Engineer: The target is general stress protein CsbD from Chryseobacterium: METNHNRPRIPFKITGDWKTQSKQLKEKFSVLTDWDLLFTEGKERELIEKVGNRLRKNREEVIDLLKYMNLSSI

The starting nanobody, numbered sequentially, is: QVQLQESGGGLVQAGGSLRLSCAASEHAISYLPLGWFRQAPGKEREFVAAISASGGRTYYADSVKGRFTISRDNAKRTQYLQMSSLKPEDTAVYYCAAQLPGLLSSRRESYLYWGQGTQVTVSS

The two are predicted to dock like this:
């Protein structure tokens, strides 16, 4: 809708302990593979695409998932 | 983890209105879709409404469309269910719930976090 098109984009970056966050994702979504979660700094776009394809989620949903995992208590 | 707490339940006459609130313990709730379910005595818990993390999309059970409105205020970590034109059939315990990001689901199995429930009783 109009509000999404009018918002400036802030690049999504993975911060914190990805090893722990990716393990938590595998526990919640058993379909995810180590390949889906393989991450190199700067390759956030590729990670988002792999996770989205596997989980049948769009980019916004994957970003929300990763943000949630980053903010939630371990 | 996220903890959810409903409030605003009570006794109301048929045709009346009531607003339920659901408060969350953590700011991370702003990234999760939220929903409401209800359970009447002797029945299974059933879907009522859901709202996307941004609040831009909503989904309602057919039995409540046009009468109930779900909304959220992420700054306050709270979602709301405005209920209007209440019927005795709406009598139930109402539960606030949250799912992981994804399509809005009407299935209770998709929801990971649940409140304890608040009673709504609609008298004739």
């Amino acid at each position: 809708m109009e509000t999404n098109h009018n918002r400036p984009r802030i690049p999504f970056k993975i911060t914190g302990d990805w090893k722990t966050q990716s393990k938590q994702l595998k526990e919640k979504f058993s379909v995810l593979t180590d390949w889906d979660l393989l991450f190199t700094e700067g390759k956030e776009r590729e990670l988002i695409e792999k996770v989205g394809n596997r989980l049948r989620k769009n980019r916004e949903e994957v970003i929300d998932l990763l943000k949630y995992m980053n903010l939630s208590s371990i | 983890q996220v903890q959810l707490q409903e409030s605003g339940g009570g006794l109301v006459q048929a045709g009346g209105s009531l607003r339920l609130s659901c408060a969350a313990s953590e700011h991370a709730i702003s990234y999760l879709p939220l929903g409401w379910f209800r359970q009447a005595p002797g029945k299974e818990r059933e879907f009522v409404a859901a709202i996307s993390a941004s609040g831009g999309r909503t989904y309602y059970a057919d039995s409540v469309k046009g009468r109930f409105t779900i909304s959220r205020d992420n700054a306050k970590r709270t979602q709301y269910l405005q209920m209007s034109s209440l019927k005795p059939e709406d009598t139930a315990v109402y539960y606030c719930a949250a799912q992981l990001p994804g399509l809005l689901s009407s299935r209770r199995e998709s929801y990971l976090y649940w409140g304890q429930g608040t009673q709504v009783t609609v008298s004739s």

Analyst: Every structure and every effect on binding here is computed rather than measured.

Engineer: What do Y31N, G102K and L112D do to the nanobody?

Analyst: They are predicted to impair binding severely, leaving no reliable pose. In the baseline, CDR1's Tyr31 lies against target Asp64, Lys67, Tyr68 and Leu71, a helical surface that asparagine is probably too small to cover. Gly102 and Leu112 in CDR3 only graze the target, but could share the blame.

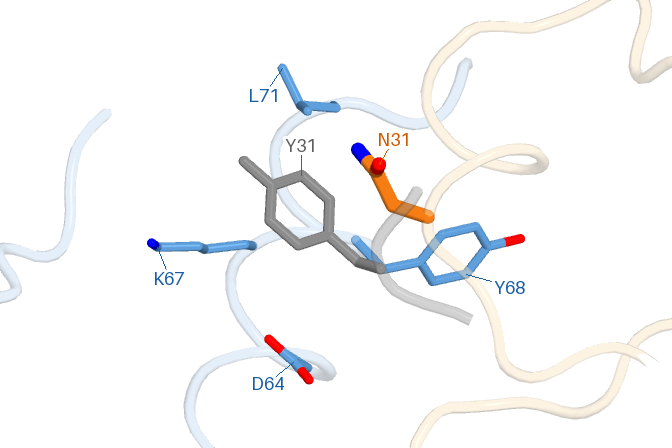
Y31N overlaid on the baseline pose by target Asp64, Lys67, Tyr68 and Leu71, with the old side chain gray, the new orange and target residues blue. These views use one predicted model apiece and draw its polar contacts as dashes; a bond that most other predictions lack is treated as absent in the text.

Engineer: And E26N with P101Y?

Analyst: The modelled interaction gets much weaker, with no dependable placement. Binder Glu26 has no stable contact to lose. Pro101, however, nestles against target Glu61, Asp64 and Leu65 while its backbone hydrogen-bonds to Lys57. Tyrosine may crowd that spot and relax the CDR3 turn.

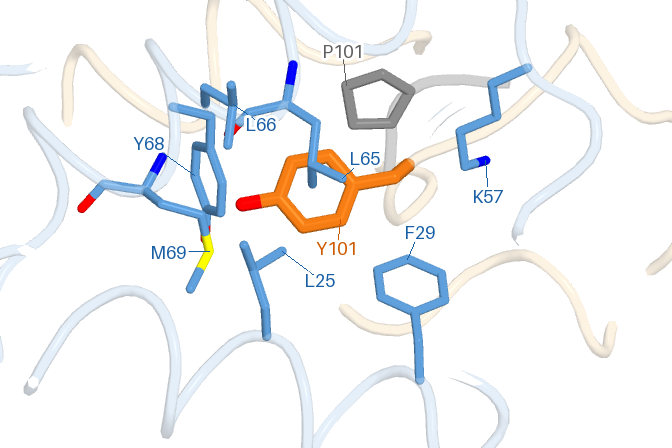
P101Y overlaid on the baseline pose near target Phe29, Lys57, Leu65 and Tyr68.

Engineer: What about histidines, through Y31H and G102H?

Analyst: The predicted effect is strongly negative, and the pose becomes uncertain. Histidine keeps a ring at binder position 31, though a smaller, more polar one. At 102 it adds bulk where glycine skims target Lys57 and Glu61. Either could be responsible.

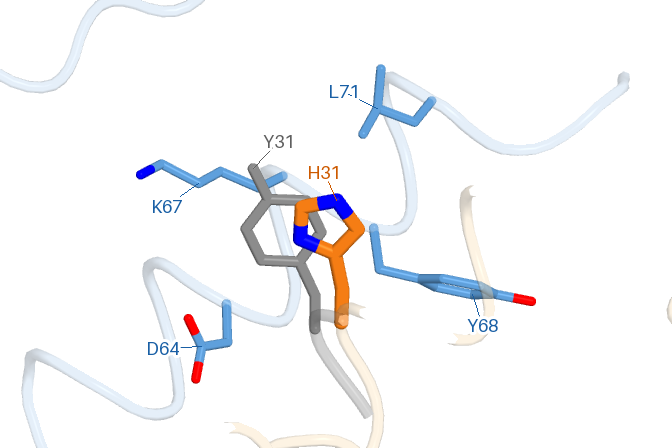
Y31H overlaid on the baseline pose beside target Asp64, Lys67, Tyr68 and Leu71.

Engineer: How do S30I, R57S and L100M fare?

Analyst: They are predicted to improve binding, and this design becomes the baseline. Binder Met100 rests on target Lys28, Phe29 and Tyr68, as leucine did, and its flexible chain may fit them better. Binder positions 30 and 57 make no lasting contact before or after, so the contacts don't identify the cause.

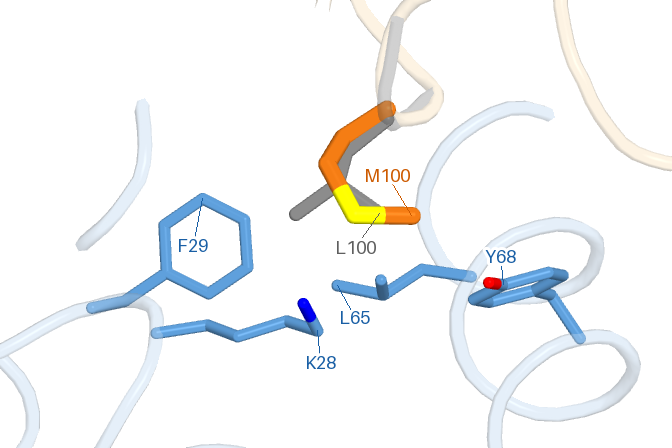
L100M among target Lys28, Phe29, Leu65 and Tyr68.

Engineer: Suppose that design takes P33V, M100L and L103P.

Analyst: The combination is predicted to be neutral, so the baseline stays. The restored Leu100 packs against target Phe29 and Tyr68, though here it misses Lys28. Binder position 33 remains out of steady contact, and Pro103 brushes target Arg56 as well as Glu61. Position 100 seems to accept either hydrophobic residue.

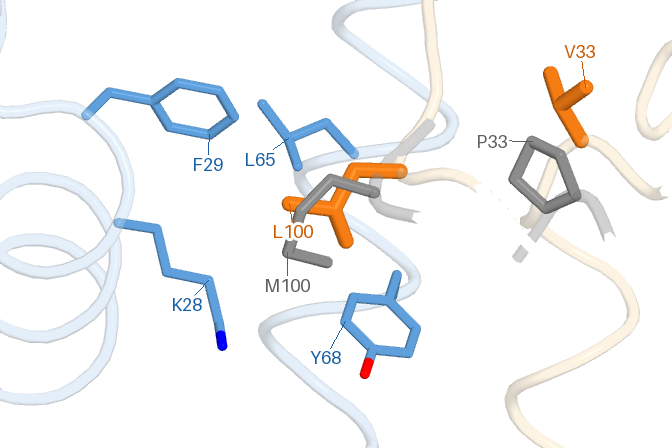
M100L and P33V, with target Lys28, Phe29, Leu65 and Tyr68.

Engineer: What happens with A28W and Y31Q in CDR1?

Analyst: They are predicted to be highly damaging, and no convincing complex forms. Binder Ala28 sits against target Tyr68 and Leu71, where tryptophan may not fit. Glutamine also removes the Tyr31 ring from those same target residues.

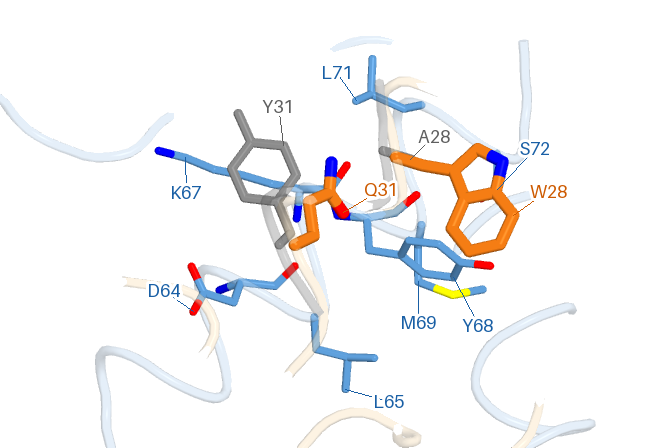
Y31Q and A28W overlaid on the baseline pose near target Lys67, Tyr68 and Leu71.

Engineer: How about Y31R, A53G and L112E?

Analyst: The modelled interaction weakens sharply and has no trustworthy pose. Arginine could in principle pair with target Asp64, but it brings positive charge near Lys67 and lacks tyrosine's aromatic ring. In the baseline, CDR2's Ala53 only grazes target Asp64 and Leu112 has no steady partner, making position 31 the likeliest cause.

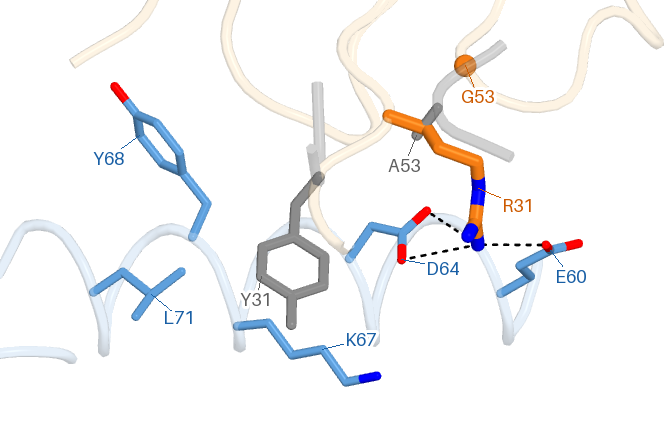
Y31R and A53G, with target Glu60, Asp64, Lys67, Tyr68 and Leu71.

Engineer: And Y31R paired with H27Y?

Analyst: That pair is predicted to be very deleterious, again without a settled pose. Binder His27 has only a glancing contact with target Leu71. Losing Tyr31 is common to both arginine designs, which strengthens the suspicion without isolating it.

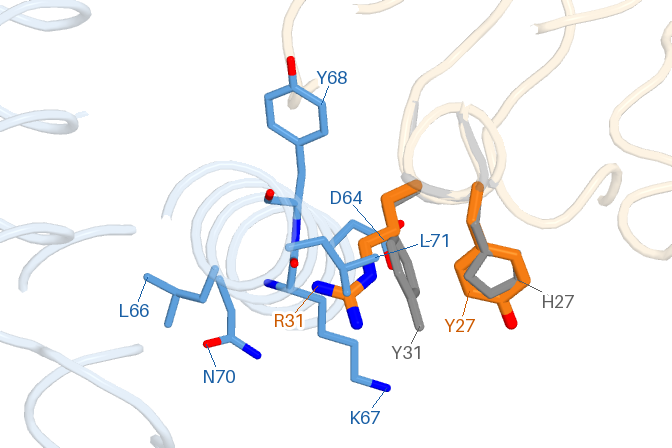
Y31R and H27Y overlaid on the baseline pose near target Asp64, Lys67, Tyr68 and Leu71.

Engineer: What comes of G102W and L103V in CDR3?

Analyst: The predicted effect is heavily negative, with the binder's position unresolved. Both original residues only skim target Glu61, and Gly102 also Lys57. Tyr31 is intact here, so glycine may matter in itself, perhaps by allowing a close approach or a backbone bend that tryptophan cannot. Valine could contribute too.

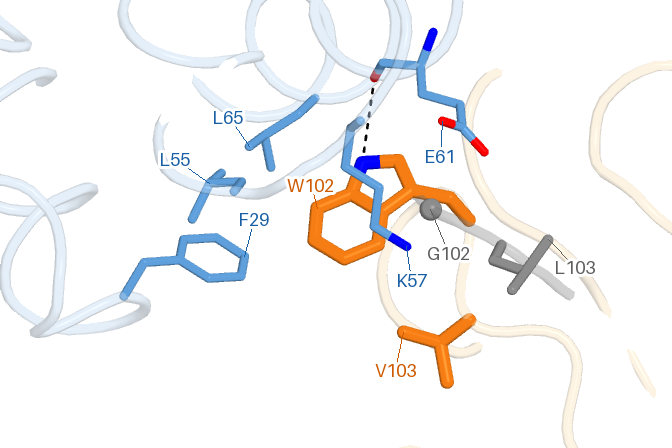
G102W and L103V, with target Phe29, Leu55, Lys57, Glu61 and Leu65.

Engineer: What do H27Y, Y31F and L112N give?

Analyst: They are predicted to impair binding greatly, and no pose is credible. Phenylalanine keeps the ring that faces target Asp64, Lys67, Tyr68 and Leu71, dropping only the hydroxyl. That group might suit the charged neighbors, but Tyr31 shows no hydrogen bond to the target, and the other substitutions cloud the comparison.

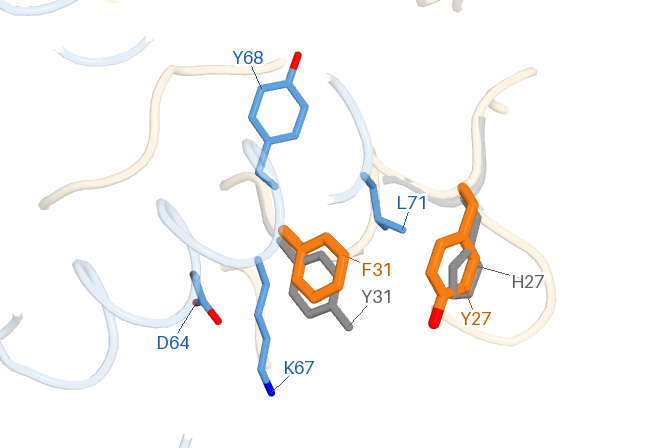
Y31F and H27Y overlaid on the baseline pose by target Asp64, Lys67, Tyr68 and Leu71.

Engineer: And A53K, M100I and P101I together?

Analyst: The modelled interaction gets far weaker, with no clear docking arrangement. Two beta-branched isoleucines may distort the CDR3 stretch that covers target Phe29, Leu65 and Tyr68 and hydrogen-bonds to Lys57. Binder Lys53 could be attracted to target Asp64, but may be too long there.

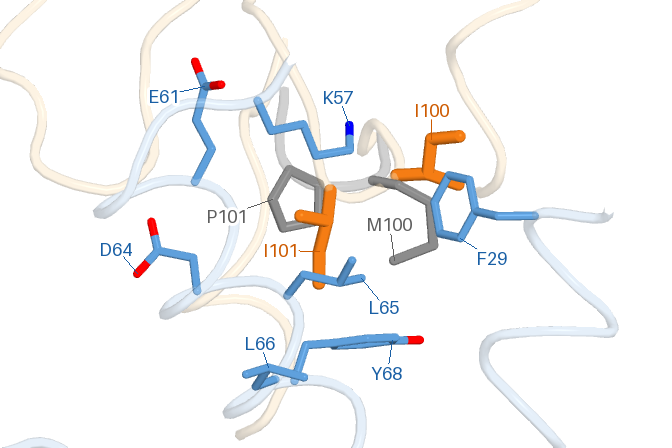
P101I and M100I overlaid on the baseline pose near target Phe29, Lys57, Leu65 and Tyr68.

Engineer: What about I29V with L112E?

Analyst: This pair is predicted to be beneficial and is carried forward. Binder Glu112 forms a salt bridge with target Lys28, where leucine had no steady contact. Position 29 of the binder stays uninvolved, so the charge pair is the likelier reason. L112E also appeared alongside Y31R and A53G, which presumably overwhelmed any benefit.

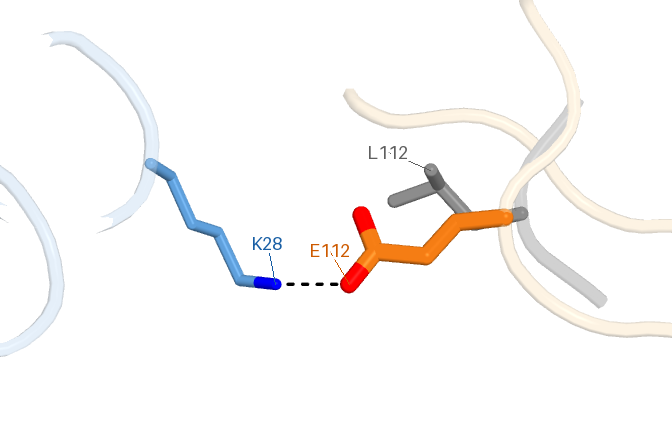
L112E beside target Lys28.

Engineer: How does CDR2 respond to S52N, A53S and G56S?

Analyst: The modelled interaction gets stronger, making this the new baseline. Binder Ser53 hydrogen-bonds to target Asp64, which alanine merely brushed, and a small hydroxyl suits that carboxylate. The backbone of binder Leu103 also gains a hydrogen bond to target Glu61. Asn52 and Ser56 make no persistent contact, though they could help indirectly.

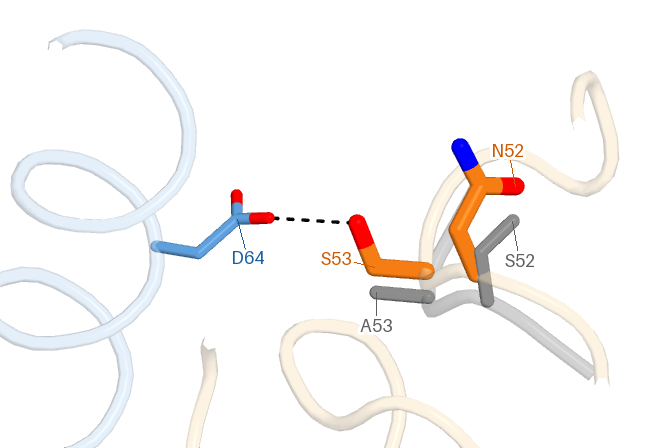
A53S and S52N, with target Asp64.

Engineer: What is the effect of L32F, E112D and Y113E?

Analyst: They are predicted to be severely damaging, leaving the pose undetermined. Binder Leu32 packs against target Tyr68 and Tyr113 hydrogen-bonds to it, so a bulkier ring and a shorter acid may disturb it from two sides. Asp112 keeps its charge but might not reach target Lys28.

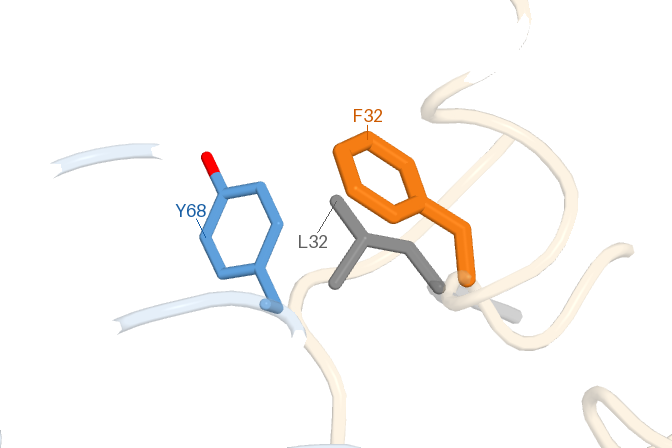
L32F beside target Tyr68.

Engineer: And Y31H, L32D and G102D?

Analyst: The predicted effect is steeply negative, with no well-defined complex. Aspartate replaces the binder's hydrophobic Leu32 against target Tyr68, and at 102 it would bring negative charge near target Glu61. Tyr31's broad contact is altered too, so there are several plausible causes.

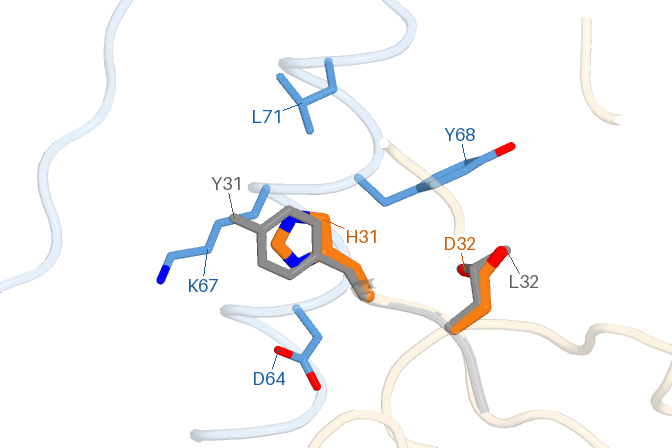
Y31H and L32D overlaid on the baseline pose near target Asp64, Lys67, Tyr68 and Leu71.

Engineer: What about H27W and S110E?

Analyst: They are predicted to be tolerated, with no clear gain, so the baseline stands. Binder Trp27 grazes target Leu71 just as histidine did, and position 110 stays without a steady partner. The backbone hydrogen bond from binder Leu103 to target Glu61 disappears, apparently at little net cost.

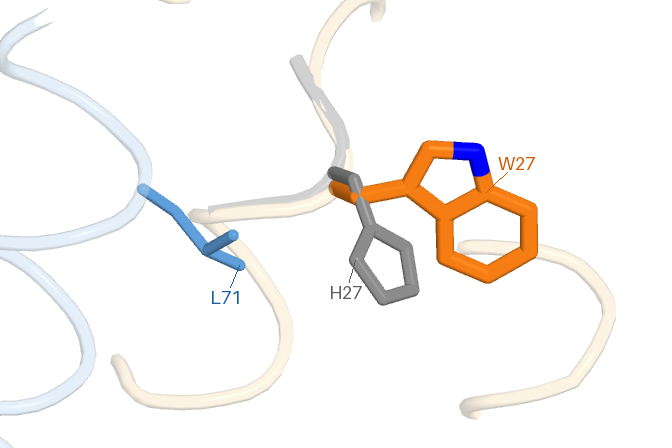
H27W beside target Leu71.

Engineer: Which design is best overall?

Analyst: The one carrying I29V, S30I, S52N, A53S, G56S, R57S, L100M and L112E. It is predicted to bind far better than the start, with moderate confidence in its interface. Its sequence is: QVQLQESGGGLVQAGGSLRLSCAASEHAVIYLPLGWFRQAPGKEREFVAAINSSGSSTYYADSVKGRFTISRDNAKRTQYLQMSSLKPEDTAVYYCAAQMPGLLSSRRESYEYWGQGTQVTVSS

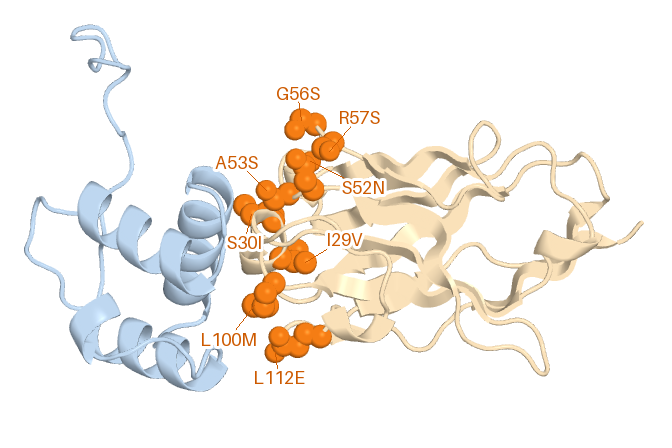
The final complex, with the target pale blue, the binder pale orange and side chains that differ from the start as orange spheres.

Engineer: What does this target want from a binder?

Analyst: The predictions favor close packing around target Tyr68 and its helix: small Ala28, aromatic Tyr31 and hydrophobic Leu32 from CDR1, with methionine or leucine at 100, Pro101, Gly102 and a hydrogen-bonding Tyr113 from CDR3. Around that core, they favor serine at 53 for target Asp64, glutamate at 112 for Lys28, and backbone hydrogen bonds to Lys57 and perhaps Glu61.

They disfavor replacing binder Tyr31, Pro101 or Gly102, since every design that does so loses its pose. Bulk at 28 or 32 and acids at 32 or 113 also look risky. All these substitutions come in combinations, so each position's role remains an inference.